The target is a polymerase beta nucleotidyltransferase domain-containing protein from Cyanophyceae.

Target sequence: MDSAKCQRLEAVGWKIGTTEEFLELSSISPSLADERMQAYIRTAQQQKQLLAEQMIQRYQRGWEVAREVAEILKREFGADCVVVFGSLLDQQRIHLQSDVDLAVGGLNPKYYFQAVARLQEIDSTFAVDLVEIDNSYLYIKNAIAQGIEL

Starting antibody Fv, with heavy (HC) and light (LC) chains each numbered sequentially: VH: QVQLQESGPGLVKPSETLSLTCTVSGGSVSSDVWSWIRQPPGKGLEWIGYIVEGVLFEYNPSLKSRVTISVDTAKNQFSLNLNSVTAADTAVYYCAREGLITVDGGRQYYPMDVWGQGTPVTVSS VL: DIVMTQSPLSLPVTPGEPASMSCRSSQSLVKSYGRQILDWYLQKPGQSPQLLIYLASKRFSGVSDRFSGSGSGTNFTLKISRVEAEDVGVYYCMQDIHDPYTFGPGTKVDIK

The two are predicted to dock like this:
């Protein structure tokens, strides 16, 4: 298994090659197998680092969205108060698909669907979940009590 | 332009159910907020309730146990049923639209911007 | 329930002169950003109510600039700069900040 195309790919990293090809190379040329394993490890470390940075940015952006939404609810729809709860309260709970969970007090129910639609327009990468404090069960009110008022 | 017309019997016997219909033209009953209001002879206005089709309804607590508001999308109508009527329910009944207005700073508001002409209802034996 | 009161209950007027009436609520009608949740309606004789002023001070489409609304908190005023014969009727204030919606008892404007 000798191909001029495979030699070019070793120079540019892990663009081509299978696990089977890697294992065969390690039995014939241990130094080539070790170089491919190290390139694979570096790629995985870079992806992990990128993901960690994206999660930090997601957390920060989620809070910016929450503050913008709270102002909109009060100014455009006449809400009295807004509380952040859920995963935004703990940076360790954030992932790339985390929602923004908000509770609102003093929102007239006839505005609810217009408000929800408006809140989704702020940043399409977030689902904004809106709960009405006045119409929530006690267990939801207890979760809201652990939240941060905006 | 949206227009509203109430219809129903003008005379209802005590203990029976008052049933009224509001026909919507120039708009869709599937959008906006739709209200019923009444006015006893020589008296002020009393809000009965509203409905948002497929979403929610709210009734005046003083009438809630006897009131149902419903929508017929096929006929483009919304209706009021008031159970167990008495002489105190004698009034002119209005239907109204609360139409969405956006004002300065993007503020959203639903005033009662269109009213029906009203239909008088007498509760009498 | 928010109780709405109006003064005067009867307001005789002379065409061409100004008129003023007040509305008072039992609770504040103010929301965040100075939002005043109060509307004014006119019911002309034999007619259904019609919207004049919404959000305390905004004139509805087609309403004459002779009408102006003002006020804050629990005290609101409707003014007519020059009364015309067509302004005769009952003026109601109304709040929808909380359910149920409640109307004032009305100010009846009549020609002297």
């Amino acid at each position: 298994m000798d191909s001029a195309k495979c030699q070019r790919l070793e120079a540019v990293g892990w663009k081509i090659g299978t696990t089977e090809e890697f294992l065969e190379l390690s039995s014939i040329s241990p130094s080539l197998a070790d170089e491919r394993m190290q390139a694979y490890i570096r790629t995985a470390q870079q992806q992990k680092q990128l993901l960690a940075e994206q999660m930090i940015q997601r957390y920060q952006r989620g809070w910016e969205v929450a503050r913008e939404v709270a102002e909109i609810l009060k100014r455009e729809f006449g809400a009295d108060c807004v509380v952040v709860f859920g995963s935004l309260l703990d940076q360790q709970r954030i992932h790339l698909q985390s929602d923004v969970d908000l509770a609102v007090g003093g929102l007239n129910p006839k505005y609810y669907f217009q408000a929800v639609a408006r809140l989704q327009e702020i940043d399409s990468t977030f689902a904004v979940d809106l709960v009405e404090i006045d119409n929530s069960y006690l267990y939801i009110k207890n979760a809201i009590a652990q939240g941060i008022e905006l | 332009q949206v227009q509203l017309q109430e219809s129903g019997p003008g005379l209802v016997k005590p203990s029976e159910t008052l049933s009224l219909t509001c026909t919507v033209s120039g708009g869709s009953v599937s959008s906006d907020v739709w209200s019923w209001i009444r006015q006893p002879p020589g008296k002020g206005l009393e809000w009965i309730g509203y409905i948002v089709e497929g979403v929610l309804f709210e009734y005046n607590p003083s009438l809630k146990s006897r009131v149902t508001i419903s929508v017929d999308t096929a006929k483009n109508q919304f209706s009021l049923n008031l159970n167990s009527v008495t002489a105190a329910d004698t009034a002119v009944y209005y239907c109204a639209r609360e139409g969405l207005i956006t004002v300065d700073g993007g503020r959203q508001y639903y005033p009662m911007d269109v009213w029906g002409q009203g239909t008088p209802v007498t509760v009498s034996s | 329930d928010i109780v709405m009161t109006q003064s005067p209950l009867s307001l005789p007027v002379t065409p061409g002169e100004p008129a003023s009436m007040s509305c008072r609520s039992s609770q504040s009608l103010v929301k965040s950003y100075g939002r005043q949740i109060l509307d004014w309606y006119l019911q002309k004789p034999g007619q259904s109510p019609q919207l004049l002023i919404y959000l305390a001070s905004k004139r509805f489409s087609g309403v004459s600039d002779r009408f102006s609304g003002s006020g804050s908190g629990t005290n609101f005023t409707l003014k007519i700069s020059r009364v015309e014969a067509e302004d005769v009727g009952v003026y109601y204030c109304m709040q929808d900040i909380h359910d149920p919606y409640t109307f004032g008892p009305g100010t009846k404007v009549d020609i002297k």

All structures and binding effects here are computed, and none has been tested by experiment.

Trial 1: What does LC Arg35Met, in CDR-L1, do to binding?

Prediction: The mutation is expected to strengthen binding. Arg35 hydrogen-bonds to the backbone of target Glu76, whereas Met35 has no lasting contact, and nearby LC Ser32 gains a hydrogen bond to the backbone of target Lys74. Removing a positive charge near target Lys74 and Arg75 may outweigh the lost bond. This design becomes the parent.

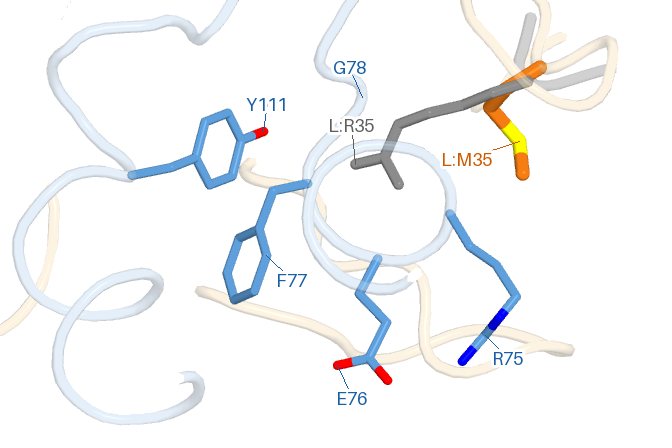
LC Arg35Met near target Arg75, Glu76 and Phe77, with the old side chain gray, the new one orange and target residues blue. In every panel, a dashed line is a polar contact in that particular model; only those that persist from model to model count as bonds in the text.

Trial 2: How does HC Gly54Ala, in CDR-H2, compare with the parent?

Prediction: It should bind better, although neither residue holds a contact with the target. Around it, HC Tyr50 gains a hydrogen bond to target Asn108, HC Val52 packs against target Lys110, and HC Glu53 hydrogen-bonds to target Gln114. HC Tyr110 loses its backbone hydrogen bond to target Tyr111. Alanine is less flexible than glycine and may steady the loop. The mutation is kept.

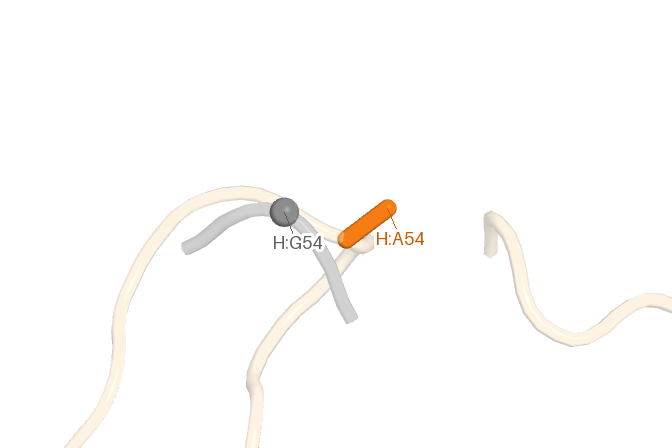
HC Gly54Ala, with no target residue close enough to be drawn.

Trial 3: What happens with HC Leu56Phe + Leu100Tyr, in CDR-H2 and CDR-H3?

Prediction: Binding is predicted to weaken. The aromatic rings keep the leucines' partners: target Pro109 and Phe113 for position 56, and target Gln114 for position 100. HC Gln108 gains packing against target Glu76, but HC Glu58 leaves target Pro109 and LC Ser32 loses its bond to target Lys74. The extra bulk may disturb the fit, though either mutation could be responsible. The parent stays.

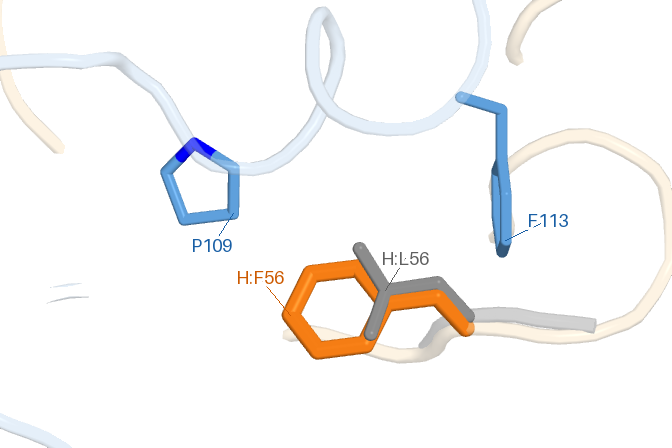
HC Leu56Phe beside target Pro109 and Phe113.

Trial 4: What is the effect of HC Gly105Tyr + Pro111Leu, both in CDR-H3?

Prediction: This design is modeled to bind better. Gly105 only grazes target Arg75 and Glu76, while Tyr105 packs against that arginine and makes a backbone hydrogen bond with it. Aromatic rings often lie well against arginine's flat, charged end. Position 111 has no stable contact before or after, but losing proline could reshape the loop, so the credit cannot be divided. HC Tyr110 regains its bond to target Tyr111, while HC Gln108 stops packing on that residue and LC Tyr33 on target Lys74. Both mutations join the parent.

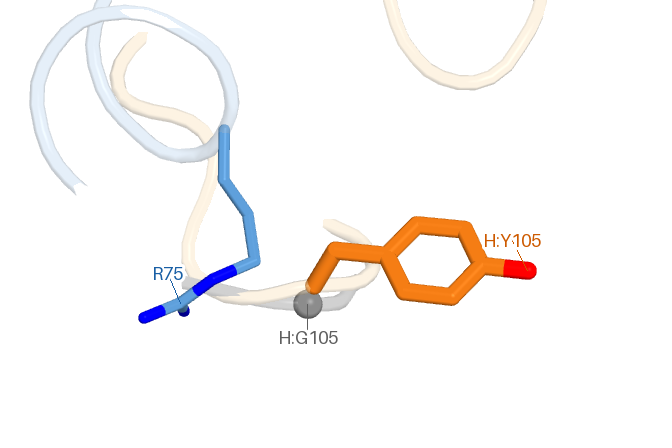
HC Gly105Tyr beside target Arg75.

Trial 5: How does LC Ser32Pro + Ile97Tyr, in CDR-L1 and CDR-L3, fare?

Prediction: Expected binding is about the same. Pro32 replaces serine's hydrogen bond to the backbone of target Lys74 with packing against target Lys74 and Ala79. Ile97 merely brushes target Asn108, and Tyr97 does little more, also skimming target Asp80. HC Glu53 and HC Leu100 lose hold of target Gln114, and LC Asp96 loses its backbone bond to target Asn108, without evident cost. Neither mutation is kept.

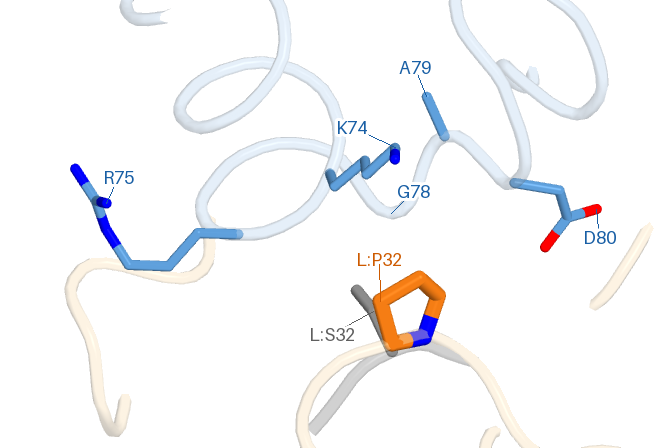
LC Ser32Pro near target Lys74, Ala79 and Asp80.

Trial 6: What follows from HC Ser30Asn + Tyr109Lys, in CDR-H1 and CDR-H3?

Prediction: Little change in binding is computed. Position 30 makes no firm contact with either side chain, and position 109 only skirts target Tyr111 as tyrosine or lysine. HC Gln108 recovers its packing against target Tyr111. Both sites seem too peripheral for these changes to matter, and the parent is retained.

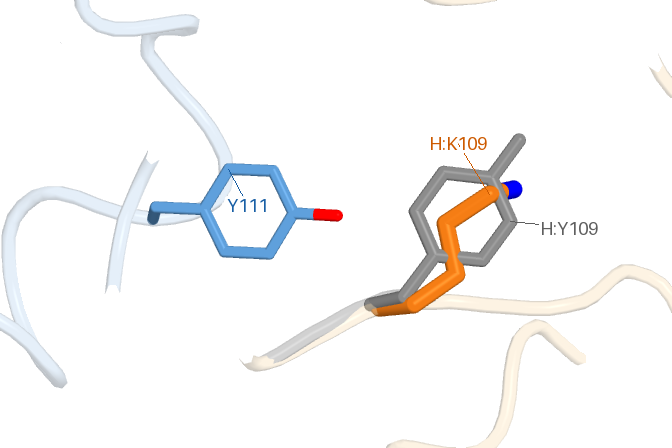
HC Tyr109Lys near target Tyr111.

Trial 7: What does LC Tyr33Phe, which removes a hydroxyl from CDR-L1, do?

Prediction: It leaves modeled binding essentially unchanged. Tyr33 hydrogen-bonds to target Glu71 and packs against target Arg75, and Phe33 keeps only the packing. The bond evidently adds little, perhaps because water can satisfy the glutamate equally well. The parent keeps its tyrosine.

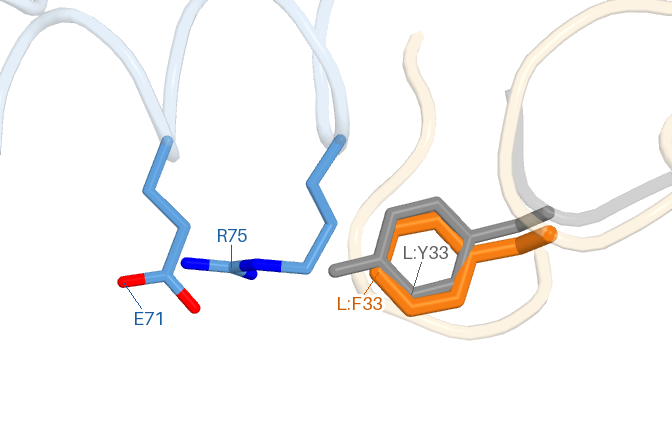
LC Tyr33Phe beside target Glu71 and Arg75.

Trial 8: How does the interface respond to HC Tyr50Arg, in CDR-H2?

Prediction: The design is predicted to bind far worse. Tyr50 packs against target Lys110 and hydrogen-bonds to its backbone and to target Asn108. With arginine, the antibody shifts on the target, leaving Arg50 against target Met37 and near the like charge of target Arg36. HC Glu58, LC Lys31 and LC Asp96 lose contacts with target Pro109, Gly78 and Asn108, respectively. A positive side chain probably cannot replace a ring that rests against a lysine. The mutation is dropped.

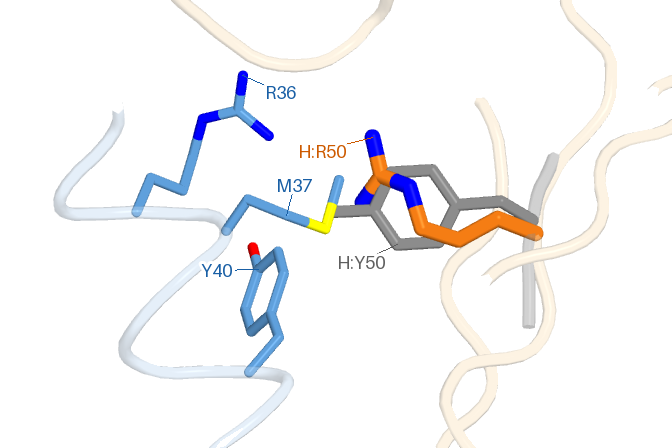
HC Tyr50Arg near target Arg36, Met37 and Tyr40, with the old binder laid onto the new pose.

Trial 9: What comes of HC Tyr105Phe + LC Ser32Asn?

Prediction: Binding is expected to hold roughly level. Phe105 preserves both the packing and the backbone hydrogen bond with target Arg75, suggesting that the hydroxyl is dispensable. Asn32 keeps serine's bond to the backbone of target Lys74, packs against that lysine and also bonds to the backbone of target Ala79. The added contacts bring no net gain, so the parent stands.

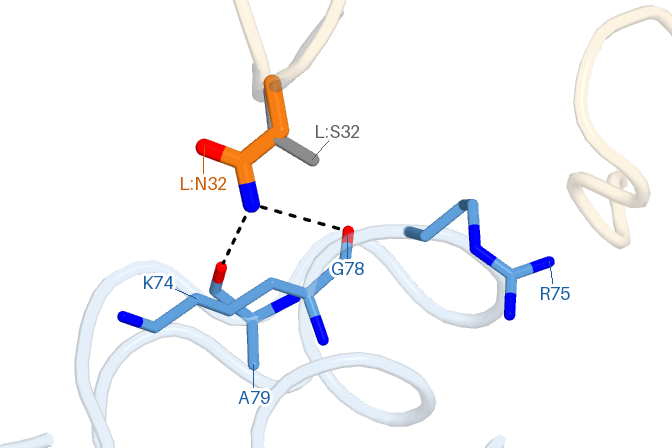
LC Ser32Asn near target Lys74 and Ala79.

Trial 10: What does LC Ser32Pro do on its own?

Prediction: This design should bind about as well as the parent. Proline again trades the hydrogen bond to target Lys74 for packing against target Lys74 and Ala79. The losses at target Gln114 and Asn108 seen in trial 5 do not recur, so proline alone does not seem to cause them. Serine remains in the parent.

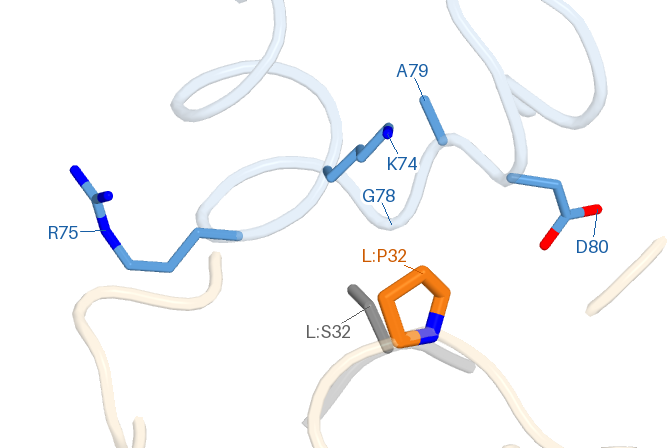
LC Ser32Pro beside target Lys74 and Ala79.

Trial 11: How does HC Tyr50Phe + Leu56Arg, both in CDR-H2, compare?

Prediction: The pair makes no clear difference to computed binding. Phe50 still packs against target Lys110 but gives up tyrosine's hydrogen bonds. Arg56 keeps leucine's contact with target Phe113, adds target Pro109 and forms a salt bridge with target Glu132. Elsewhere, LC Asp99 loses its bond to target Asn108, and HC Gln108 packs against target Tyr111. Gains and losses may cancel, but the contrast with trial 8 suggests that an uncharged ring matters more at position 50 than a hydroxyl. The parent is unchanged.

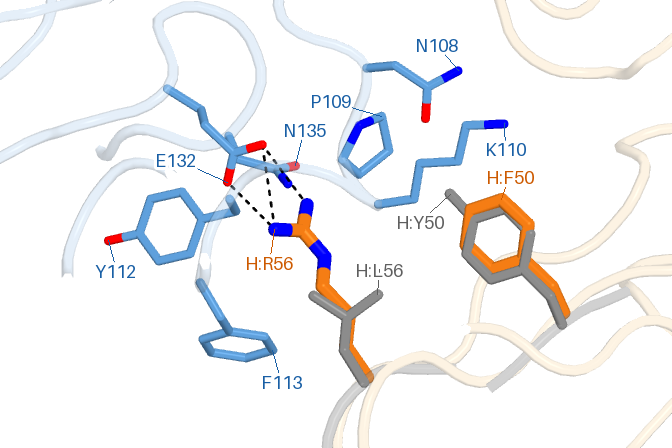
HC Tyr50Phe + Leu56Arg near target Asn108, Pro109, Lys110, Phe113 and Glu132.

Trial 12: What is the effect of HC Arg107Ser, in CDR-H3?

Prediction: The mutation is predicted to weaken binding. Arg107 lies against target Glu76 and Phe77, a helical patch whose acid and aromatic ring both suit a long, positive side chain. Ser107 instead hydrogen-bonds to the backbone of target Arg75, and LC Ser32 swaps its bond to target Lys74 for packing. The new bond apparently cannot make up for the lost coverage. The parent keeps arginine.

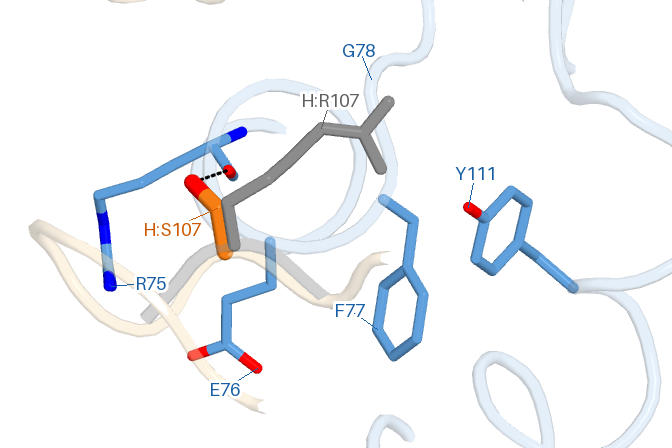
HC Arg107Ser near target Arg75, Glu76 and Phe77.

Trial 13: What happens with HC Arg107Thr + LC Ser32Gln?

Prediction: This design is expected to bind worse. Like serine, Thr107 bonds to the backbone of target Arg75 and abandons target Glu76 and Phe77. Gln32 exchanges the bond to target Lys74 for one to the backbone of target Asp80, and both it and LC Tyr33 pack against the lysine. Given trial 12, losing arginine is the likelier cause, though glutamine's effect is not isolated. Both mutations are discarded.

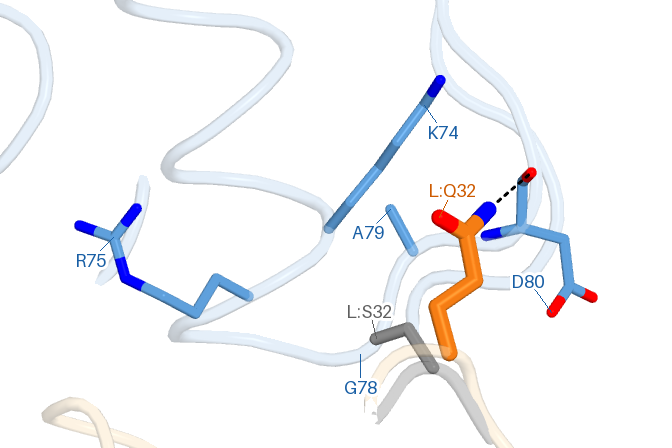
LC Ser32Gln near target Lys74 and Asp80.

Trial 14: How does HC Ala54Gly + LC Ser32Arg fare?

Prediction: Modeled binding is much weaker. Gly54, like alanine, has no lasting contact, but HC Val52, Glu53 and Leu56 lose their contacts with target Lys110, Gln114 and Phe113, respectively, undoing much of what trial 2 gained. Arg32 loses serine's bond to target Lys74, bonds to the backbone of target Asp80 and packs against the lysine, bringing like charges together. A looser loop and charge repulsion may both contribute. The parent stays.

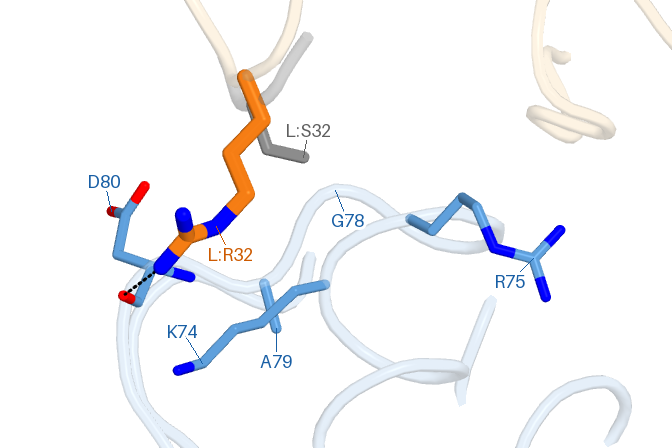
LC Ser32Arg near target Lys74 and Asp80.

The best design comes from trial 4 and carries LC Arg35Met + HC Gly54Ala + HC Gly105Tyr + HC Pro111Leu. It is predicted to bind far better than the starting antibody, with a confidently modeled interface.

Final sequence: VH: QVQLQESGPGLVKPSETLSLTCTVSGGSVSSDVWSWIRQPPGKGLEWIGYIVEAVLFEYNPSLKSRVTISVDTAKNQFSLNLNSVTAADTAVYYCAREGLITVDYGRQYYLMDVWGQGTPVTVSS VL: DIVMTQSPLSLPVTPGEPASMSCRSSQSLVKSYGMQILDWYLQKPGQSPQLLIYLASKRFSGVSDRFSGSGSGTNFTLKISRVEAEDVGVYYCMQDIHDPYTFGPGTKVDIK

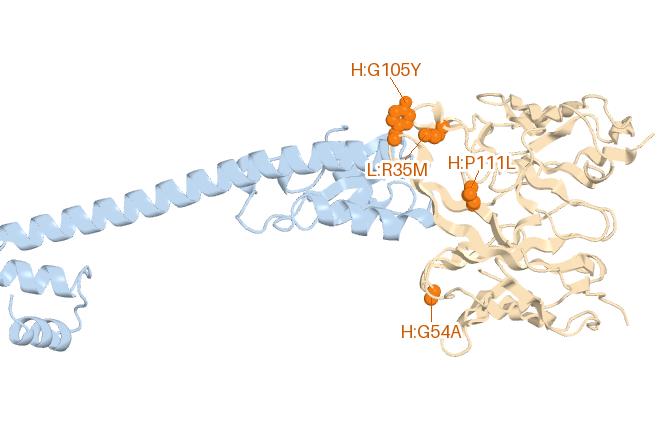
The final complex, with the target pale blue, the binder pale orange and side chains that differ from the start as orange spheres.

The predictions favor a binder that grips both helical patches of this target. At the first, target Lys110 takes salt bridges from acidic HC Glu98 and LC Asp96, and packing from aromatic HC Tyr50, HC Tyr110 and LC Tyr101. Beside it, target Phe113 is covered by aliphatic HC Val52, Val55 and Leu56, with alanine preferred over glycine at HC 54.

At the second, the models favor rings at HC 105 and LC 33 against target Arg75, with hydroxyls apparently optional, and a long arginine at HC 107 over target Glu76 and Phe77. HC Gln108 adds a backbone hydrogen bond with target Glu76, and LC Lys31 pairs with target Asp80. Methionine is preferred over arginine at LC 35, while LC 32 accepts serine, proline or asparagine.

The predictions argue most directly against arginine at HC 50 and short side chains at HC 107. Less certainly, because the mutations come in pairs, they also disfavor arginine at LC 32 and enlarging HC 56 and 100 to aromatic residues together.